Supplementary Note: Sequential Mutation of a 93-Residue Minibinder Against a Small Heat Shock Protein Domain

The binding site on this target, an SHSP domain-containing protein from Carboxydothermus, poses a mixed chemical problem. A helical stretch offers a greasy face of leucine, phenylalanine, alanine and isoleucine. Beside it lies a glycine-rich loop with exposed backbone and an arginine, and beyond that are strands that mix charged and greasy side chains with backbone groups able to hydrogen-bond. A binder must cover the first part without neglecting the polar needs of the others. Each binding change described here reflects how a structure prediction model rated the variant's interface; structures and outcomes alike were computed, and none was measured.

Target sequence: MRRFDPFREVLDLNRLFAEAFAPIGRGVSIPRVDILDEGDEILVKAELPGIEDKNQIELYVQKDHLIIKGQVKDEMEARNDKIYRKEIFAGSFERVVYLPVEVEPAKATAEYKNGILNIRLKKAQDNLRGFKVDIQ

Starting binder sequence: SIPNFNEEVEDSKGNVWTFYDIARMIEEFYYKGVEGVTEEELKKFQDILKSMSEKQFERFLEAAAYYLSRALGFSEEDVQRIVNFLKKLRAAN

Structure prediction before any mutation:
Amino acid sequence: MRRFDPFREVLDLNRLFAEAFAPIGRGVSIPRVDILDEGDEILVKAELPGIEDKNQIELYVQKDHLIIKGQVKDEMEARNDKIYRKEIFAGSFERVVYLPVEVEPAKATAEYKNGILNIRLKKAQDNLRGFKVDIQ
Amino acid sequence: SIPNFNEEVEDSKGNVWTFYDIARMIEEFYYKGVEGVTEEELKKFQDILKSMSEKQFERFLEAAAYYLSRALGFSEEDVQRIVNFLKKLRAAN
């Protein structure tokens, strides 16, 4: 008698995962970023391999976000019939990165080295110490 | 308030995981996607969730929701999808 299929029990975990994550998808934000707290600054590290000319990267900083724009050459386009797998990004990108604290855009600095864009942002002054309240 | 990501869970094999470690596992599932996550990985993750007391699991759900929304930028809808997944996974046999 085949009323209970043990195969169903083996699949339950995979089904639970697929039901939750399939609608979400595999979002790959390009570039990938890390944001680190360094006291009175934050460090944003953007993974940007394959940039030959730093002028191909445009970086705009505002108080509460930054925008990273640019293009990585797609060398695989000429070999599209030879591809078994492609996970390395190539092409145009634009990413908005919201910041955990407000920053001072005019003090931002950036350095591109070894495939990483390192962006240093000074925290806004009121994030560092607050305001003294006079007691009446 | 910020959840305590340093809170620890001991799984059935004696391994110790912080809430941050467990949230990172959720992030790894997101990167691997439906096709890349194995049943063995899901069973290991399930064991960690089942090792929490009910109150600890409630605190973990708050930490996970915070991490998903703030660190990974998930929408409220997608955070709720994952929270519901965590509840179902812990309850499953």

In the starting model, binder helix 1 placed Phe29 on target Phe17 and Phe21, and Tyr30 along target Ile24 to Gly27. Binder helix 4 laid Phe85 across target Leu16, Phe17, Ala20 and Phe21, with Ile82 and Arg81 nearby. Val34, Val37 and Leu42 covered more of the same greasy face.

1. The first design carried one mutation, valine 37 to methionine, in the loop after binder helix 1. Val37 had rested against target Phe17. The design came out behind the starting binder in the prediction, and valine was kept. The model gave no dependable placement for the variant, so its contacts cannot explain the result; methionine's longer, more flexible chain may have fitted less well there.

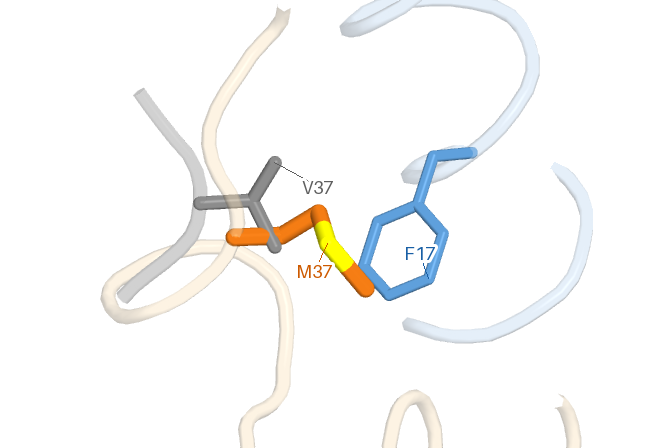
Close-up of valine 37 to methionine with target Phe17; the old side chain is gray, the new one orange and the target residue blue. Here and below, any dashes link polar atoms that lie close in one sampled model; the text follows the consensus of the predictions, so the two can differ.

2. This design paired tyrosine 31 to glutamate, on helix 1, with glycine 73 to glutamine, in the loop after helix 3. Tyr31 had made a backbone hydrogen bond to target Arg26, while Gly73 had no steady target contact. In the prediction the pair came out ahead, and both mutations were carried forward. Glu31 kept the backbone bond, and Gln73 lightly touched target Glu94 and Val96. The pose also shifted, bringing binder Ile2 to Asp64 and binder Tyr20 to Tyr98 and Pro100. Glutamine probably helped by offering a side chain where glycine had none, but the two effects cannot be separated.

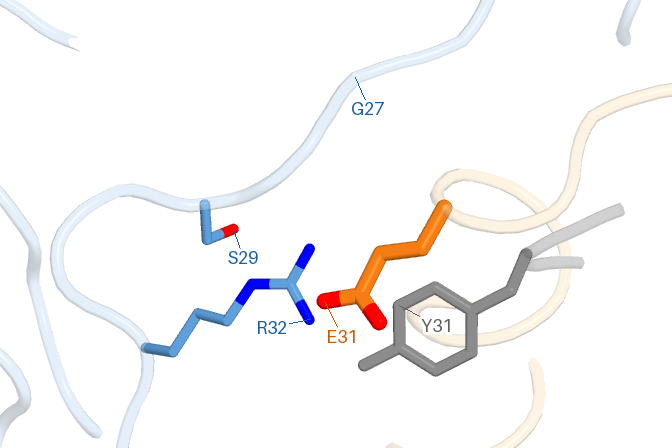
Close-up of tyrosine 31 to glutamate with target Gly27, Ser29 and Arg32.

3. Three mutations came together: valine 37 to tyrosine, phenylalanine 85 to valine, and asparagine 93 to arginine. Val37 had touched target Phe17, Phe85 had spanned Leu16, Phe17, Ala20 and Phe21, and Asn93, near the binder's end, had only grazed Arg2 and Glu9. The design came out far behind the best design so far and was dropped. No reliable pose was available. Valine is much smaller than phenylalanine and may have left the greasy face poorly covered, though any of the three could have contributed.

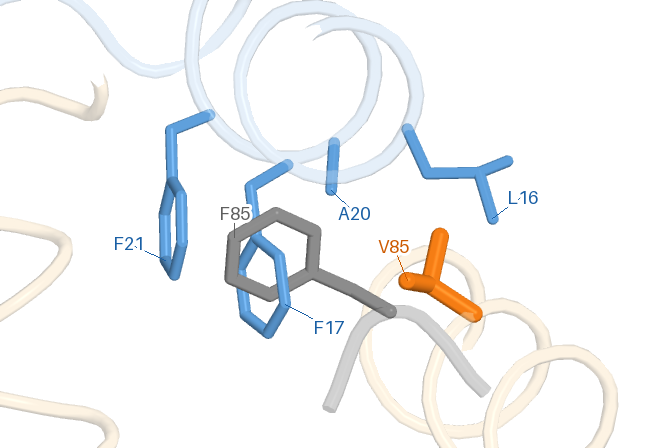
Close-up of phenylalanine 85 to valine with target Leu16, Phe17, Ala20 and Phe21.

4. The next design combined tyrosine 20 to leucine, on helix 1, tyrosine 66 to leucine, on helix 3, and phenylalanine 85 to tyrosine, on helix 4. Tyr20 had packed against target Tyr98, Leu99 and Pro100 and hydrogen-bonded through its side chain to the backbone of Tyr98; Tyr66 had also packed on Tyr98. Phe85 still covered its four greasy residues. This combination came out ahead, and all three mutations were kept. Leu20 held Tyr98 and Pro100 but gave up the hydrogen bond, Leu66 stayed on Tyr98, and Tyr85 retained all four of its partners, presumably because it kept an aromatic ring. Which mutation brought the gain is unknown.

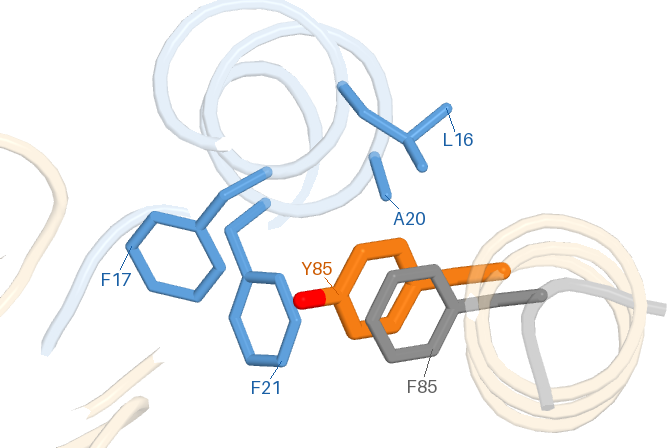
Close-up of phenylalanine 85 to tyrosine with target Leu16, Phe17, Ala20 and Phe21.

5. Here asparagine 6 became valine and tyrosine 30 became serine. Asn6, in a loop near the binder's start, had only brushed target Pro100. Tyr30 had packed along Ile24, Gly25, Arg26 and Gly27, with a backbone-to-backbone hydrogen bond to Gly27. Predicted binding fell far behind, and neither mutation was kept. The variant had no trustworthy pose, but serine is too small to replace the broad contact of tyrosine, a likely part of the loss.

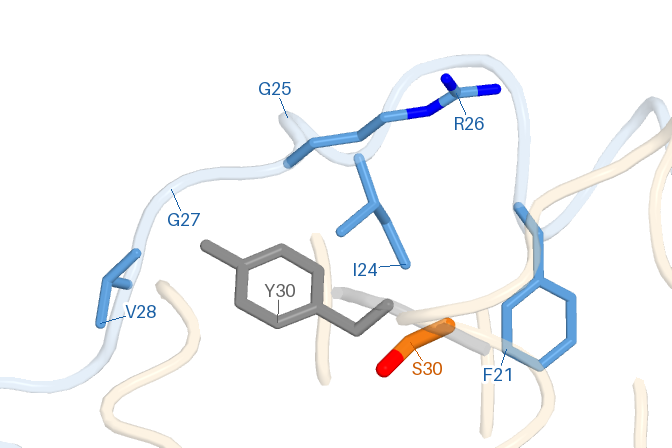
Close-up of tyrosine 30 to serine with target Phe21, Ile24, Gly25, Arg26, Gly27 and Val28.

6. A single mutation on helix 4 changed arginine 81 to valine. Arg81 had lain against target Pro23 and Ile24. The variant came out far behind the best design so far, and arginine stayed. Without a dependable placement, the cause remains open; valine is shorter and uncharged, and may have covered this edge less fully.

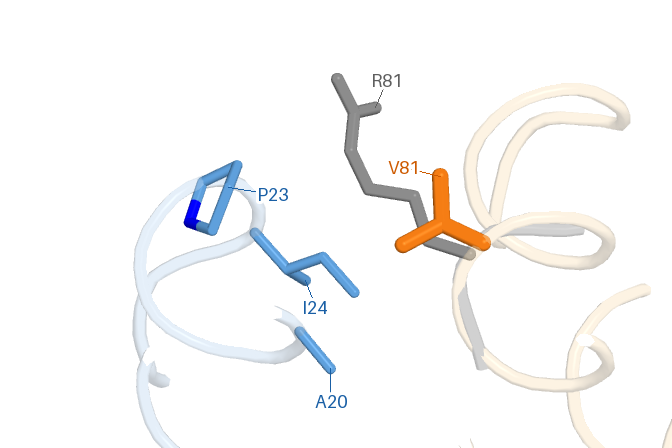
Close-up of arginine 81 to valine, laid onto the earlier design's pose, with target Ala20, Pro23 and Ile24.

7. Glutamate 31 was changed to aspartate, which keeps the negative charge on a side chain one carbon shorter. Glu31 had made its backbone hydrogen bond to target Arg26 and packed on Val28. The prediction placed the variant behind, so glutamate remained. Asp31 kept both contacts, which therefore do not explain the drop; the shorter reach is one possible cause.

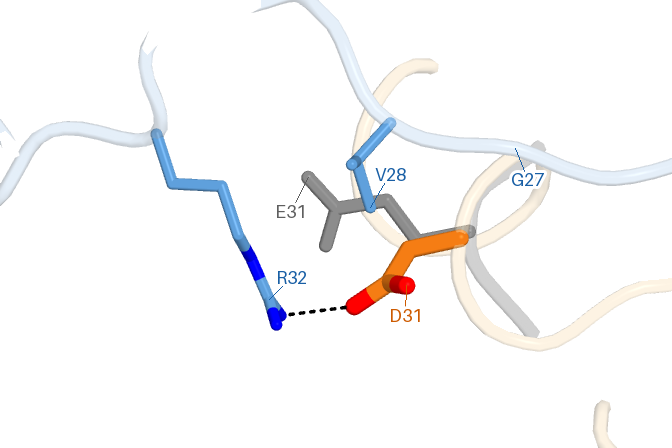
Close-up of glutamate 31 to aspartate with target Gly27, Val28 and Arg32.

8. Phenylalanine 29 to tyrosine and glutamine 73 to isoleucine were tried together. Phe29 had packed on target Phe17 and Phe21, and the Gln73 side chain had hydrogen-bonded to the backbone of Glu94. The pair came out far behind, and both were dropped. No firm pose was predicted. Isoleucine's side chain cannot hydrogen-bond, so the link to Glu94 would have been lost, but the share owed to Tyr29 is unknown.

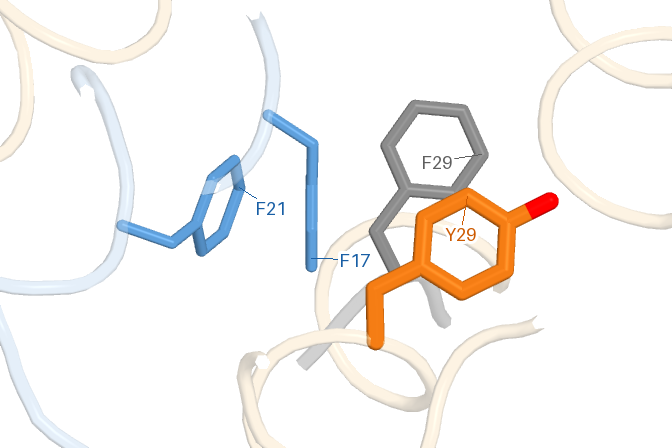
Close-up of phenylalanine 29 to tyrosine with target Phe17 and Phe21.

9. On helix 3, alanine 71 was mutated to serine. Ala71 had packed on target Tyr98. This variant came out ahead and became the best design so far. Ser71 stayed on Tyr98, while its side chain hydrogen-bonded to the backbone of Val96 and its own backbone bonded to Arg95. Nearby, binder Arg70 formed a backbone-to-backbone bond with Val96, Leu72 a backbone bond to Ser29, and Tyr30 reached Val28. With only one mutation made, the predicted gain belongs to serine, probably through the hydroxyl group that alanine lacks.

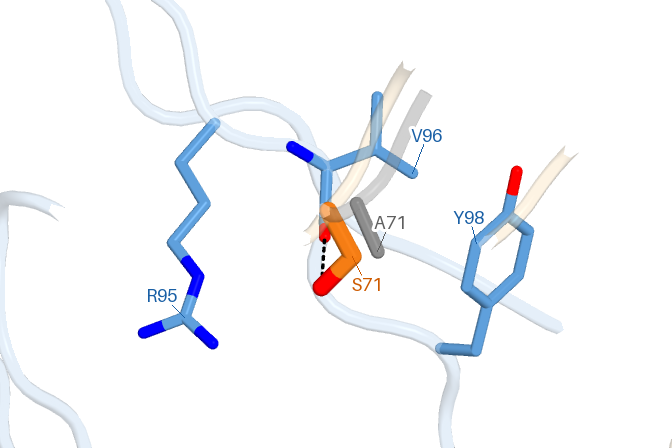
Close-up of alanine 71 to serine with target Arg95, Val96 and Tyr98.

10. Arginine 81 to valine returned on this new background, joined by glutamate 39 to glutamine on helix 2. Glu39 had only skimmed target Leu13 and Asn14; Arg81 again covered Pro23 and Ile24. The design came out behind, and neither mutation was adopted. Gln39 grazed Leu11 and Asn14, while Val81 packed on Ala20 and Ile24 but lost Pro23. Binder Phe29 also lost Phe21. Valine's shorter chain may explain the missing Pro23 contact, but the blame cannot be divided.

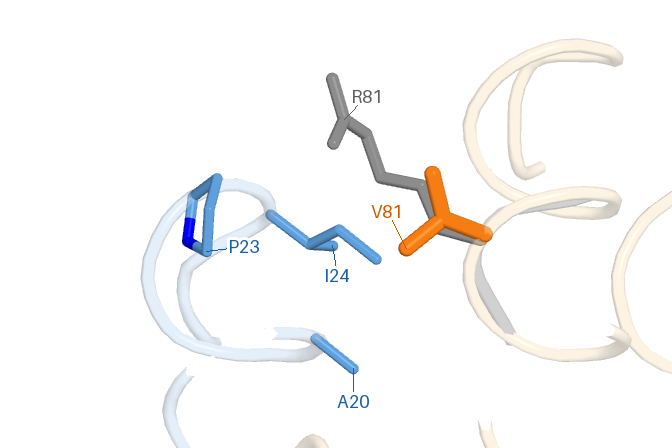
Close-up of arginine 81 to valine, made with glutamate 39 to glutamine, with target Ala20, Pro23 and Ile24.

11. Glutamate 31 was returned to tyrosine, the residue of the starting binder. Glu31 had bonded through its backbone to target Arg26 and packed on Val28. Again the prediction came out behind, and glutamate was retained. Tyr31 preserved both contacts, and binder Arg81 even gained Ala20, so the contacts do not account for the result. Loss of a negative charge near Arg26 may have mattered.

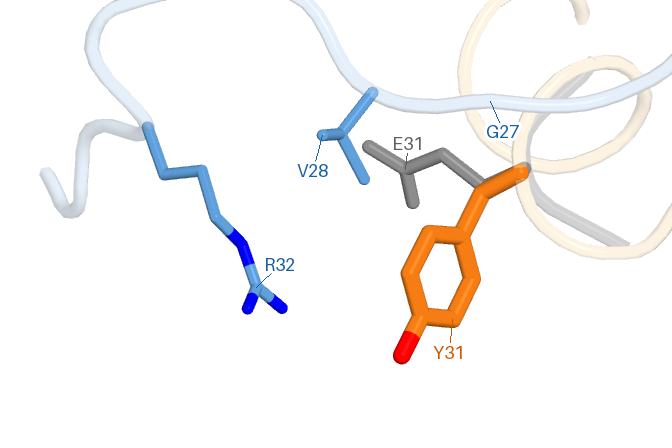
Close-up of glutamate 31 to tyrosine with target Gly27, Val28 and Arg32.

12. Asparagine 6 was mutated to lysine. Asn6 had made only light contact with target Leu99 and Pro100. Despite its added charge, the variant came out behind and was not kept. Lys6 did form a salt bridge with target Glu102, and binder Tyr30 gained side-chain hydrogen bonds to the backbone of Gly25 and Gly27. Yet binder Glu27 lost its salt bridge with Arg95, and Phe29 lost Phe21. The new charge pair probably did not repay these losses.

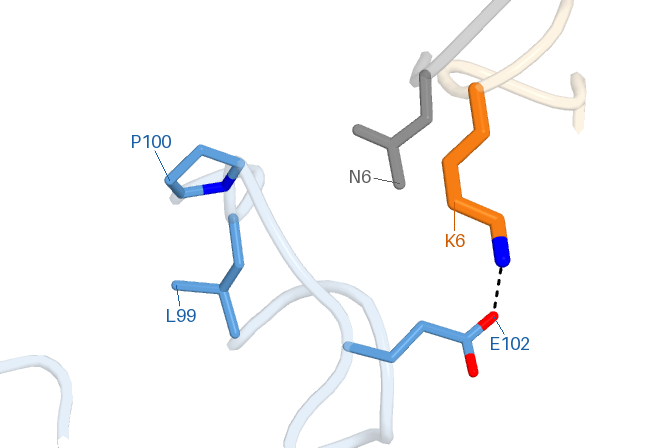
Close-up of asparagine 6 to lysine with target Leu99, Pro100 and Glu102.

13. Leucine 72 to methionine, on helix 3, was combined with arginine 81 to valine. Leu72 had made a backbone hydrogen bond to target Ser29, and Arg81 had packed on Pro23 and Ile24. The design came out level with the best design so far, which was left unchanged. Met72 merely grazed Ser29, Val81 packed on Ala20 and Ile24, and binder Glu27 gained a hydrogen bond to Ser29. That gain may have offset the lost backbone bond.

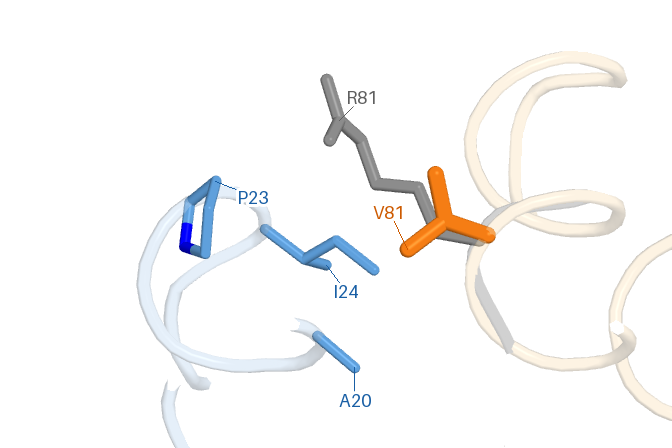
Close-up of arginine 81 to valine, made with leucine 72 to methionine, with target Ala20, Pro23 and Ile24.

14. The same two mutations were then joined by asparagine 6 to lysine. In the best design so far, Asn6 lightly touched target Leu99 and Pro100, Leu72 bonded to Ser29, and Arg81 covered Pro23 and Ile24. The triple variant came out far behind and was set aside. Lys6 again paired with Glu102, and Met72 kept the backbone bond, but Val81 touched only Ala20. Binder Leu20 lost Pro100, Phe29 lost Phe21 and Tyr30 lost Ile24. Since the previous design lacked only lysine 6, the added penalty points to that mutation on this background, perhaps because its charge pair came at the cost of greasy contacts.

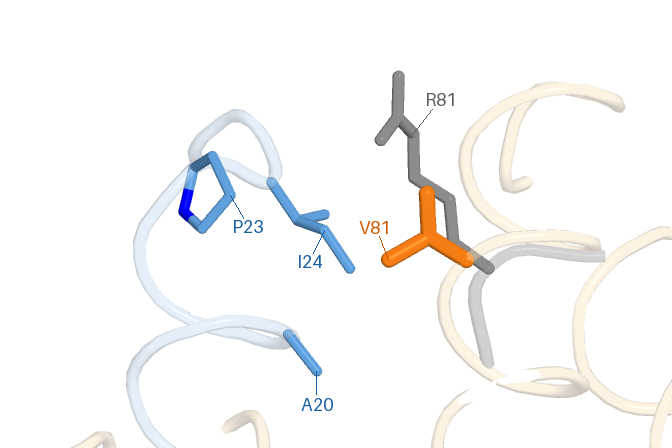
Close-up of arginine 81 to valine, made with asparagine 6 to lysine and leucine 72 to methionine, with target Ala20, Pro23 and Ile24.

15. Glutamate 27 to phenylalanine, tyrosine 30 to phenylalanine and leucine 89 to methionine formed the next design. Glu27 had held a salt bridge with target Arg95, Tyr30 had packed from Ile24 to Val28 with a backbone bond to Gly27, and Leu89 had packed on Leu16. The outcome was far behind, and all three were rejected. No dependable pose was returned. Phenylalanine cannot form a salt bridge with Arg95, a plausible contributor, but the three effects remain tangled.

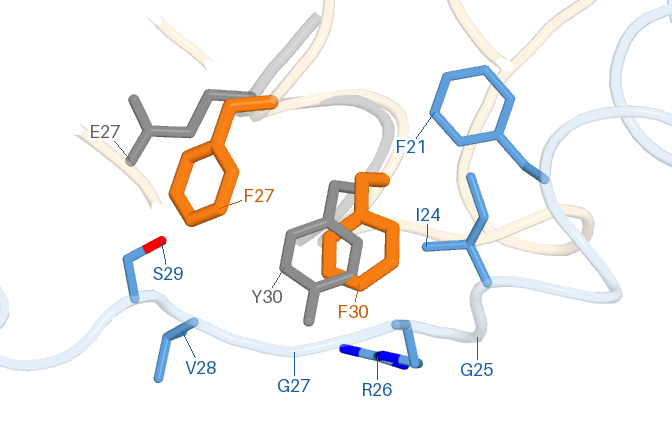
Close-up of tyrosine 30 to phenylalanine and glutamate 27 to phenylalanine, laid onto the earlier design's pose, with target Phe21, Ile24, Gly25, Arg26, Gly27, Val28 and Ser29.

16. Glutamine 73 to glutamate was paired with leucine 89 to valine. The Gln73 side chain had hydrogen-bonded to the backbone of target Ile30 and Glu94, and Leu89 had packed on Leu16. The pair came out far behind, and neither was kept. Glu73 only grazed Glu94, and Val89 barely met Leu16. Binder Leu20 also lost Pro100, Lys43 lost Leu13, and Arg70 lost its backbone bond to Val96. Like charges at Glu73 and Glu94 probably disfavored the pairing, although valine 89 may have added to the loss.

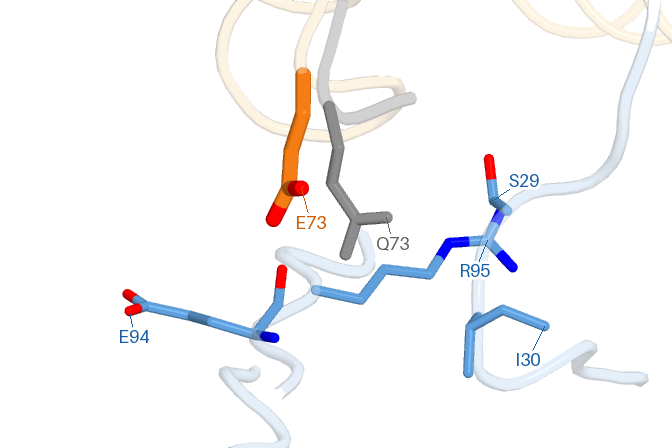
Close-up of glutamine 73 to glutamate with target Ser29, Ile30, Glu94 and Arg95.

The overall best was the design reached with serine 71. It differed from the starting binder by leucine 20, glutamate 31, leucine 66, serine 71, glutamine 73 and tyrosine 85, and was predicted to bind far better than that start.

Best binder sequence: SIPNFNEEVEDSKGNVWTFLDIARMIEEFYEKGVEGVTEEELKKFQDILKSMSEKQFERFLEAAALYLSRSLQFSEEDVQRIVNYLKKLRAAN

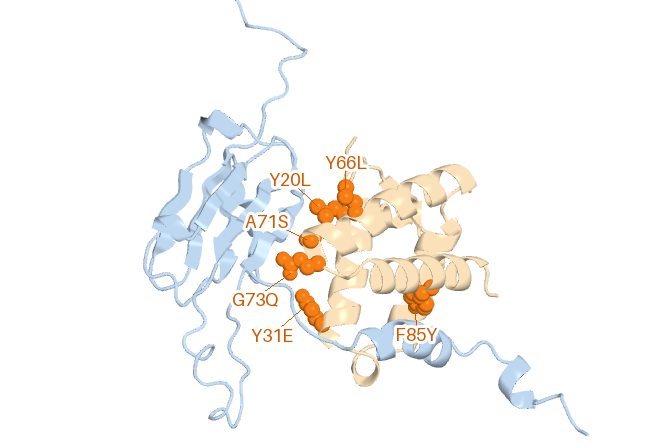
The whole final complex, with the target pale blue, the binder pale orange, and the side chains that differ from the start shown as orange spheres.

What this target wants from a binder, as far as the predictions go, is greasy cover over the helix and well-placed polar groups beside it. Against target Leu16, Phe17, Ala20 and Phe21, they favored a large aromatic residue at binder position 85: tyrosine appeared in a winning combination, valine in a losing one. Valine was favored at 37 over methionine, and tyrosine 37 also fell in a losing group. Phe29, Tyr30 and Leu89 are best kept, though their replacements were tested only alongside other mutations. Val34, Leu42 and Ile82 also covered this face but were never varied.

At the strand, the clearest lesson was serine 71, small enough to stay on Tyr98 and able to hydrogen-bond to the backbone of Val96. Glutamine 73 suited the nearby backbone, whereas isoleucine and glutamate there appeared only in losing pairs. Leucines at 20 and 66 served well against Tyr98, within a combination that gained. Glutamate 27 is worth keeping opposite Arg95, and glutamate 31 was favored over both aspartate and tyrosine, for reasons the contacts do not show.

Arginine 81 remains the safer choice near Pro23 and Ile24, although valine there came out level when paired with methionine 72. The predictions advise against lysine 6: its salt bridge with Glu102 did not make up for what changed elsewhere. More generally, they favor judging a new contact by whether the rest of the interface survives it.